The target is a bacterial pyruvate kinase.

Target sequence: MNFWHMQMHRTGEMELSENIDWILEHKKIIGLGQWEEGKEQINRFINEIQVNDIVALKRGGELIALVQVTGGAYKVTDDANPDTDWIVNRRPIRVLDWAIEPKTLKDVRGTLKRCKSDDVETTQTIKQWYEAVVKSFAKRRVDLTV

Starting minibinder sequence: QNYTREELEARIAELKAELRAIGRQIKPIWENGGDDEELFRLWREFNVAAREKNAARRLLEAQ

A model of the two together, with the target as the first chain:
């Protein structure tokens, strides 16, 4: 299981990130548009992310949601919805948690990055968030079965 | 206090224009490796406007 963080956009069109919350909630996908300069990032999205990987969605340095990848990459080119028609490369997800309080990463750049090292603050933040989510689910299930 | 549909739609349009304007400022700094502190500030402004727009959108969808 790998950990990642990403911003959803096309060709550096940062305003496309405005709707991430809605897309995650209503479409239950993550994705990237299609643009020449992004082909290395798109290739990582399609070929390196695995099912069950954990992805932190961000807008700049601010975290939005923590999600789990539930399926393989696929392409959509016939979406008529202007909120999502730009998202050519997709993966299905489930939302594990929303960032209720502003959680800020120092890494404000890049489209898609794998969390490779546990001594990096960004990696620690995302992994600690996931561990807190896992503990919360375990606690809630115990409380419900009392 | 309830906002009318027209008030919410007008606010959403204002915020969309603001988000586009901020995005145009972010893009060259993000692509060209400019000042990280300014990039961070612009992203904070972007996120404030985005959250406000999404809240207005939710109110419209609840009507």
């Amino acid at each position: 299981m790998n950990f990642w963080h990403m911003q959803m956009h096309r060709t550096g069109e940062m305003e496309l990130s405005e709707n991430i919350d809605w897309i995650l909630e209503h479409k239950k996908i993550i994705g990237l548009g299609q643009w020449e300069e992004g082909k290395e990032q798109i290739n990582r999205f399609i070929n390196e992310i695995q099912v069950n990987d954990i992805v932190a969605l961000k807008r700049g340095g601010e975290l939005i949601a923590l999600v789990q990848v539930t399926g393989g990459a696929y392409k959509v080119t016939d979406d008529a919805n202007p909120d999502t028609d730009w998202i050519v490369n997709r993966r299905p997800i489930r939302v594990l948690d929303w960032a209720i309080e502003p959680k800020t990463l120092k890494d404000v750049r890049g489209t898609l990055k794998r969390c490779k090292s546990d001594d990096v603050e960004t990696t620690q933040t995302i992994k600690q968030w996931y561990e807190a989510v896992v503990k919360s689910f375990a606690k809630r299930r115990v409380d419900l079965t009392v | 206090q309830n906002y009318t549909r027209e008030e919410l739609e007008a606010r959403i349009a204002e915020l969309k224009a603001e988000l586009r304007a901020i995005g145009r400022q972010i893009k060259p700094i993000w692509e060209n490796g400019g000042d990280d502190e300014e990039l961070f500030r612009l992203w904070r402004e972007f996120n404030v406007a985005a959250r406000e727009k999404n809240a207005a959108r939710r109110l419209l969808e609840a009507q």

All structures and binding effects described here are computed predictions, and nothing has been measured.

The first candidate carries K53->H in the binder's second helix, and predicted affinity is essentially unchanged. Histidine still rests against target E18 but gives up the lysine's hydrogen bond to target N19, which suggests that this bond contributes little here. The starting sequence remains the working design.

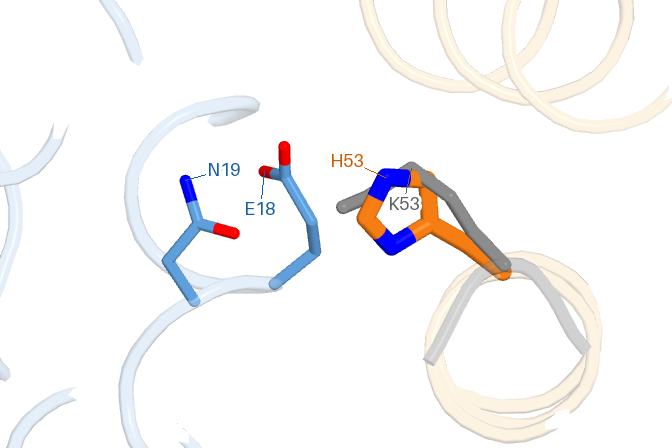
K53->H beside target E18 and N19, with the old side chain in gray, the new one in orange and target residues in blue. Each close-up shows one of several predicted models, with close polar atoms joined by dashes; the text counts only contacts that most of the models share.

With W30->Y in the first helix, the modelled interaction gets stronger. Tryptophan lies against target H9, M14, R109 and G110. Tyrosine covers less surface, but stays against R109 and hydrogen bonds to the backbone of target V108. A ring with a polar tip may suit this exposed backbone, and a new salt bridge between binder R44 and target E62 may also help. Y30 enters the working design.

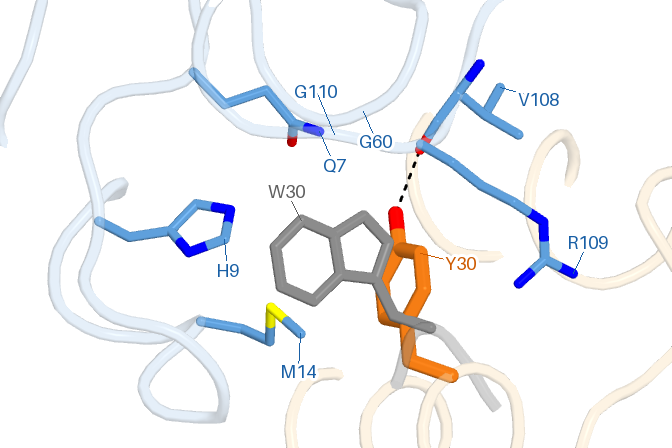
W30->Y among target Q7, H9, M14, G60 and V108 to G110.

The candidate K27->M/Y30->R, altering the first helix, is predicted to bind far worse. Methionine meets target G12 as lysine does. Arginine reaches target H9 and M14 but loses the bond to the V108 backbone. Replacing a ring with a positive charge beside target R109 is plausibly costly, although the effects of the two substitutions cannot be separated.

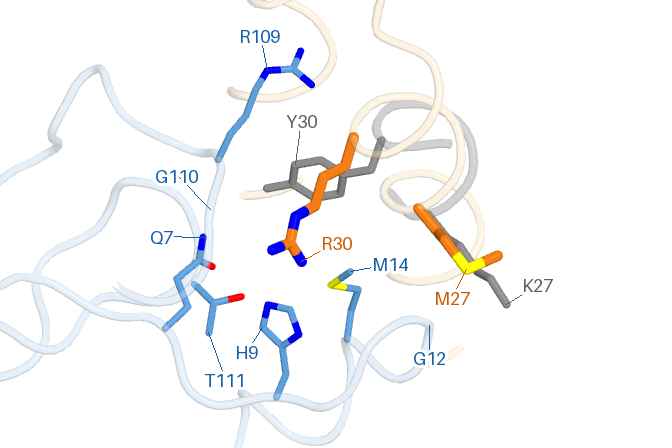
K27->M/Y30->R with target residues including H9, G12, M14 and R109.

When K53->H is made in the Y30 working design, predicted affinity decreases sharply. In this background the lysine forms a salt bridge with target E18 as well as bonding to N19, and histidine keeps only a packing contact with E18. Being shorter and mostly uncharged, it probably cannot replace that ion pair. The cost of a substitution can thus depend on its background.

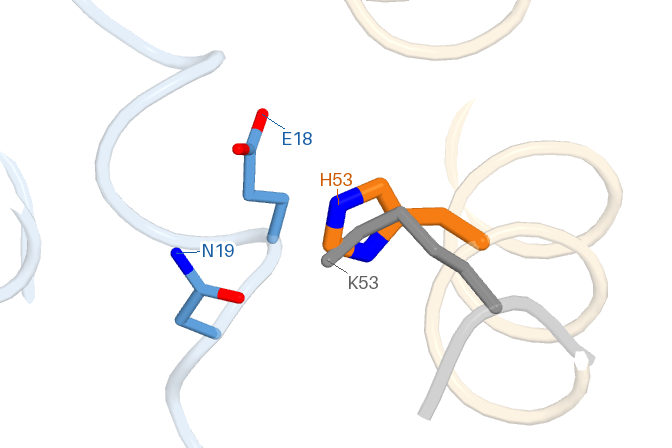
K53->H next to target E18 and N19.

D36->I, near the start of the second helix, makes the modelled interaction much weaker. Aspartate forms a salt bridge with target R109, whereas isoleucine only grazes target V108. So slight a hydrophobic contact appears to be poor compensation for the lost charge pair.

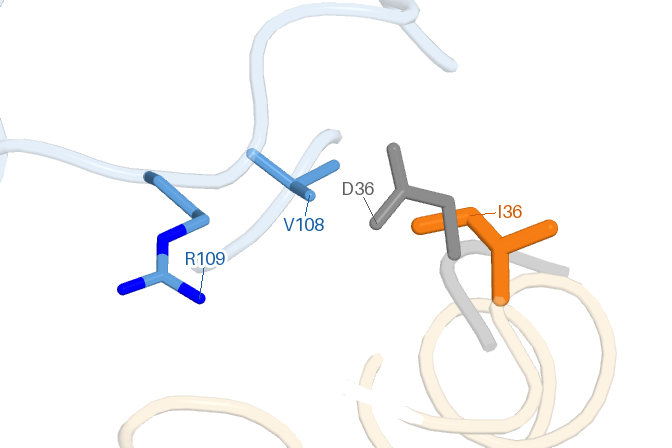
D36->I with target V108 and R109.

Predicted affinity decreases with W43->Y/R44->A in the second helix. Like the tryptophan, tyrosine lies against target M14 and G60, but it leaves target R59 and bonds to the backbone of target V108, while binder Y30 loses its own bond there. Alanine removes the salt bridge to target E62. Either change could be responsible, and neither is kept.

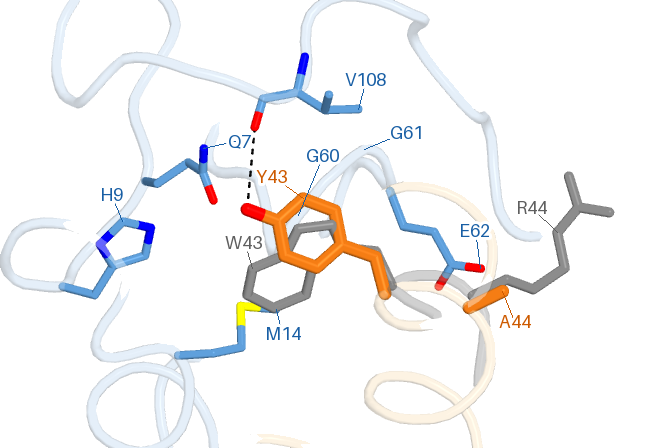
W43->Y/R44->A with target residues including M14, G60, E62 and V108.

Combining I29->A/N54->E, one in each helix, gives a candidate predicted to bind much worse. Position 29 goes from brushing target R109 to bonding with it through the binder's backbone. At 54, the asparagine's hydrogen bonds to target D21 and the E18 backbone vanish, and glutamate sits near target E25. Repulsion from this acidic patch is a likely cause, though it is not tested alone.

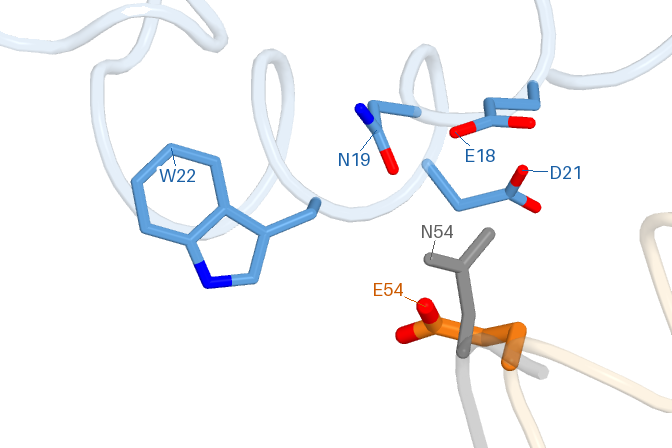
N54->E with target E18, N19, D21 and W22.

After K27->A in the first helix, the modelled interaction gets weaker. Both residues touch target G12, so the local contacts do not explain the result. Farther away, binder R44 loses its salt bridge to target E62, while binder F46 and N47 gain contacts.

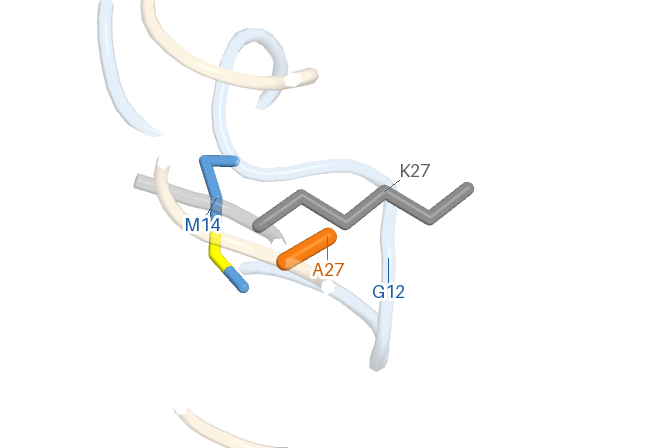
K27->A beside target G12 and M14.

For R51->M/E61->R in the second helix, predicted affinity decreases greatly. Methionine removes a positive charge near target R59, but cannot make the arginine's hydrogen bonds to the backbone of target L63 and A99. Position 61 trades a hydrogen bond to target W22 for one to H26. The original polar contacts seem more valuable than their replacements, though each position's share is unknown.

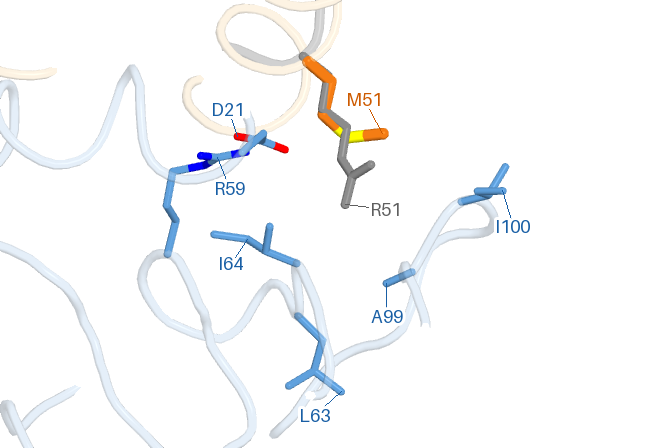
R51->M among target D21, R59, L63, I64, A99 and I100.

A candidate with Y30->L is predicted to bind worse. Leucine maintains contact with target R109 but has no hydroxyl to offer the backbone of target V108. This supports the inference that tyrosine supplies more than hydrophobic bulk.

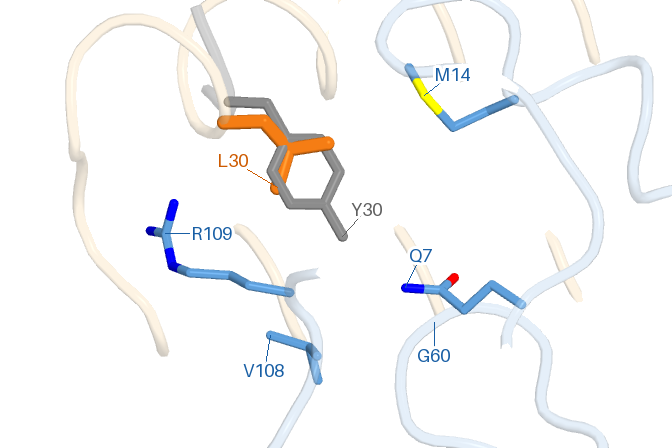
Y30->L with target Q7, M14, G60, V108 and R109.

A50->W, midway along the second helix, leaves the modelled interaction far weaker. Alanine sits against target R59. Tryptophan also reaches target E18 and D21, but binder N47 loses a hydrogen bond to R59 and bonds to that residue's backbone instead. The large ring probably crowds a charged site where a methyl group fits well.

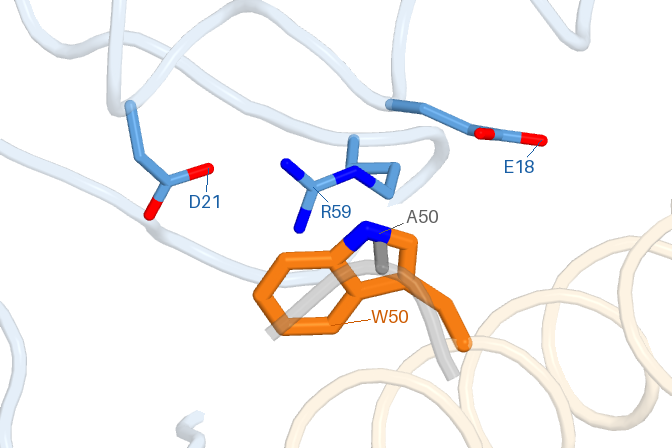
A50->W with target E18, D21 and R59.

The second-helix pair L39->F/A50->L is predicted to bind far worse. In the working design, L39 leans on target V108 and A50 on target R59. The candidate cannot be placed reliably on the target, so its new contacts are unknown, and crowding by the larger side chains is only a possibility.

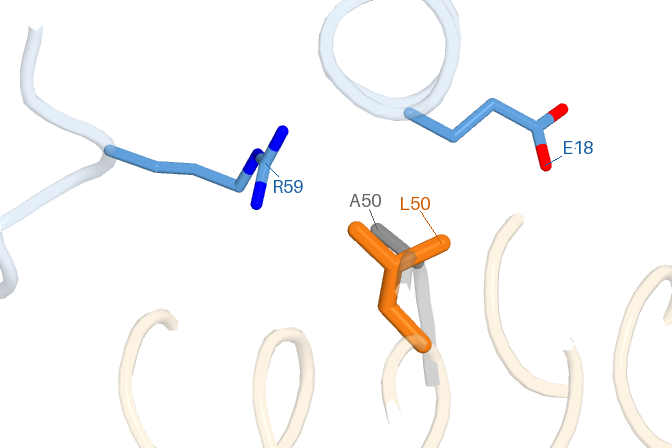
A50->L with target E18 and R59.

With K27->A/L39->T, predicted affinity decreases. Position 27 still meets target G12, while the shorter, more polar threonine scarcely reaches the leucine's partner, target V108. Since K27->A is unfavorable by itself, this candidate does not establish a separate cost for threonine.

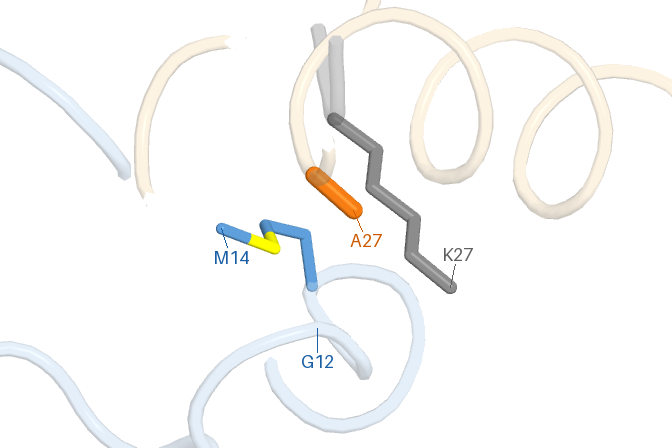
K27->A near target G12 and M14.

With F40->R in the second helix, predicted affinity increases. Phenylalanine lies across target T104, K106 and V108. Arginine retains contact with K106 and V108 and adds a hydrogen bond to the K106 backbone, so its long stem and polar tip apparently suit this loop. The salt bridge from binder R44 to target E62 disappears, suggesting that it is dispensable. R40 joins Y30 in the working design.

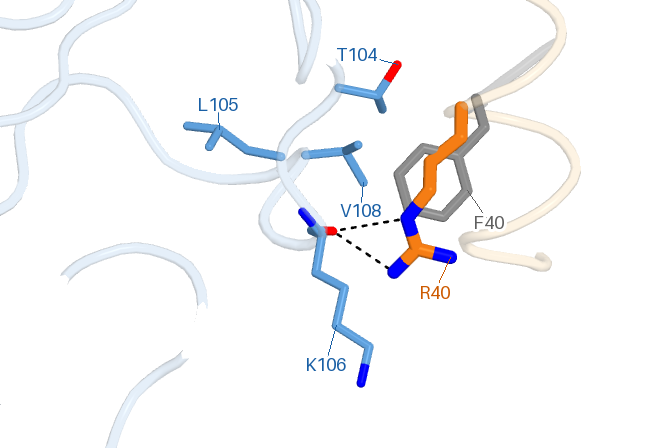
F40->R alongside target T104, L105, K106 and V108.

The binder substitutions E18->I/K53->H make the modelled interaction weaker. Binder position 18, in the first helix, has no lasting contact with the target before or after. Histidine again forfeits the salt bridge to target E18 and the hydrogen bond to N19. That loss is the likelier cause, although an indirect effect of isoleucine cannot be excluded.

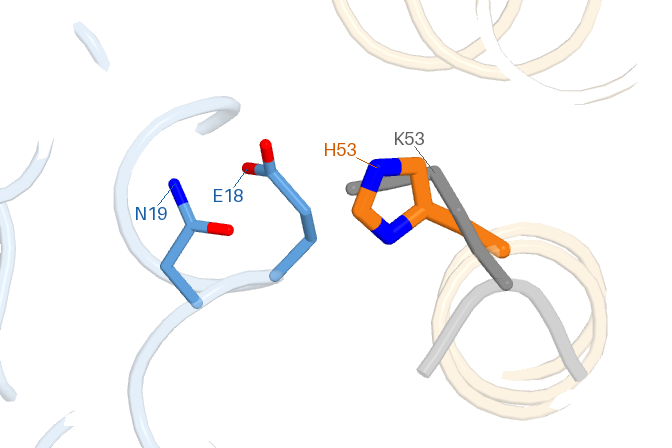
K53->H with target E18 and N19.

The candidate I29->L/N54->V is predicted to bind better. Leucine, like isoleucine, only skims target R109. By this stage N54 merely rests against target D21, without its earlier hydrogen bonds, and valine does the same. Nearby, binder R51 settles against target I100 and away from the like charge of R59, and binder E61 gains packing with target W22. These shifts may explain the gain, but neither substitution can be credited alone. Both enter the working design.

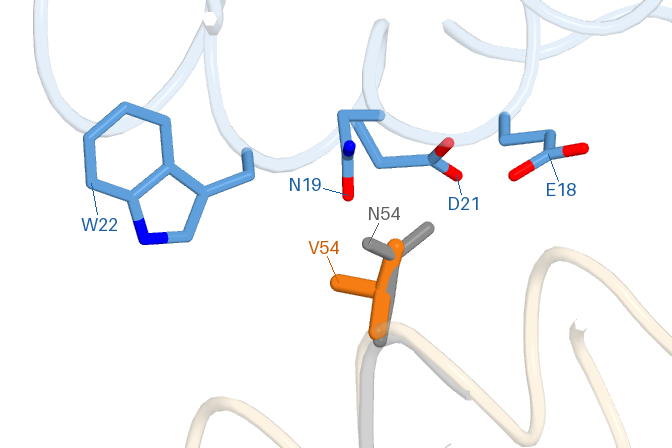
N54->V with target E18, N19, D21 and W22.

R44->V/A50->V, both in the second helix, brings a large decrease in predicted affinity. Position 44 stays against target E62, and valine at 50 touches target E18 as well as R59. However, binder R51 again approaches the positive charge of R59, and binder E61 parts from target W22. The result fits a shortage of room at 50, although the change at 44 may contribute.

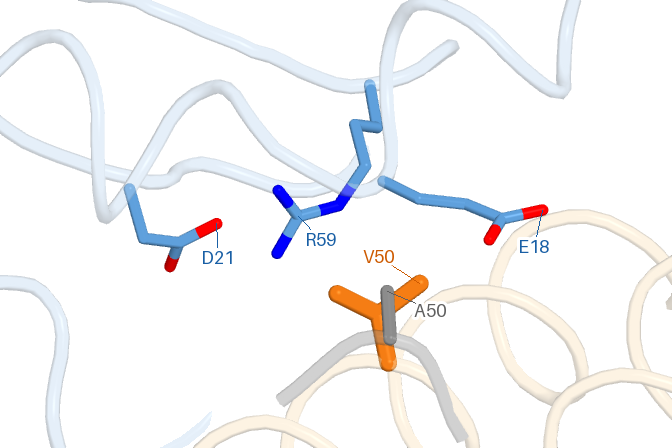
A50->V with target E18, D21 and R59.

The modelled interaction gets much weaker with R44->K/E61->K. Lysine at 44 has only glancing contact with target E62. Lysine at 61 lies against target W22 and H26, but cannot accept a hydrogen bond from W22 as glutamate can. Binder R51 also loses its packing with target I100. The lost W22 bond may matter, but position 61 is never changed on its own.

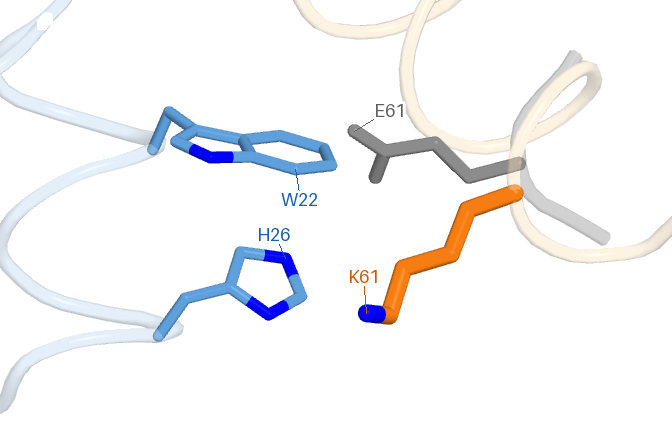
E61->K beside target W22 and H26.

A candidate bearing I26->T in the first helix is predicted to bind much worse. Both side chains contact target M14, but threonine offers the methionine less hydrophobic surface. Neighboring contacts also rearrange: binder K27 leaves M14 for target G12 and E15, and binder Y30 loses its bond to the target V108 backbone. Isoleucine may therefore help seat this whole stretch of helix.

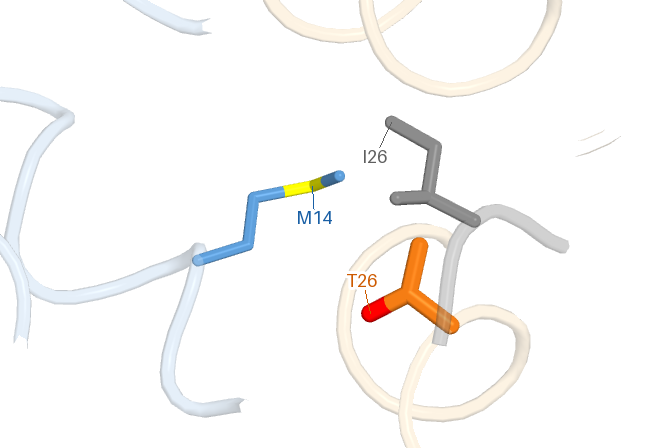
I26->T against target M14.

The best design overall carries I29->L/W30->Y/F40->R/N54->V. It is predicted to bind far better than the starting design, and its interface is modelled with confidence.

Final sequence: QNYTREELEARIAELKAELRAIGRQIKPLYENGGDDEELRRLWREFNVAAREKVAARRLLEAQ

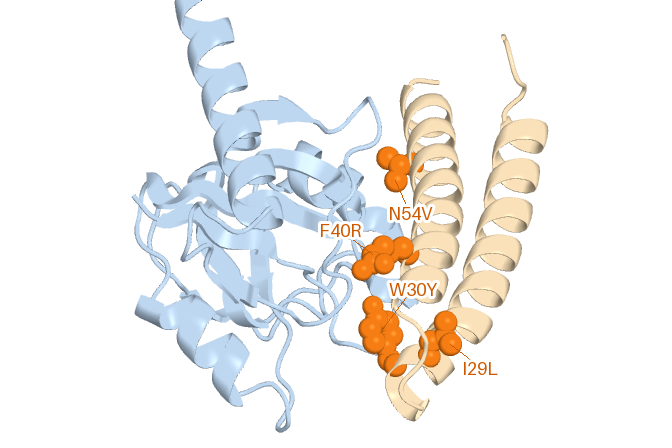
The final complex, with the target in pale blue, the binder in pale orange and side chains that differ from the start as orange spheres.

The predictions favor a binder with a hydrophobic center, where I26, W43 and F46 gather around target M14 and a small alanine at 50 lies against target R59. Along the target loop from K106 to R109, they favor side chains that both pack and hydrogen bond to the backbone, namely tyrosine at 30 and arginine at 40, together with aspartate at 36 to pair with R109. Lysine is preferred to alanine at 27, for reasons the contacts leave unclear.

Toward the end of the second helix, the favored design meets acidic target residues with positive charges: binder K53 pairs with target E18, and the untested binder R57 and R58 pair with target D83 and E25. Paired substitutions give more tentative support to arginine at 51 against the target backbone near A99, glutamate at 61 against target W22, and neutral valine at 54 in combination with leucine at 29. The predictions argue against extra bulk at 50, a smaller polar residue at 26, and loss of the salt bridges at 36 and 53. They also suggest avoiding a negative charge at 54 or a positive one at 61.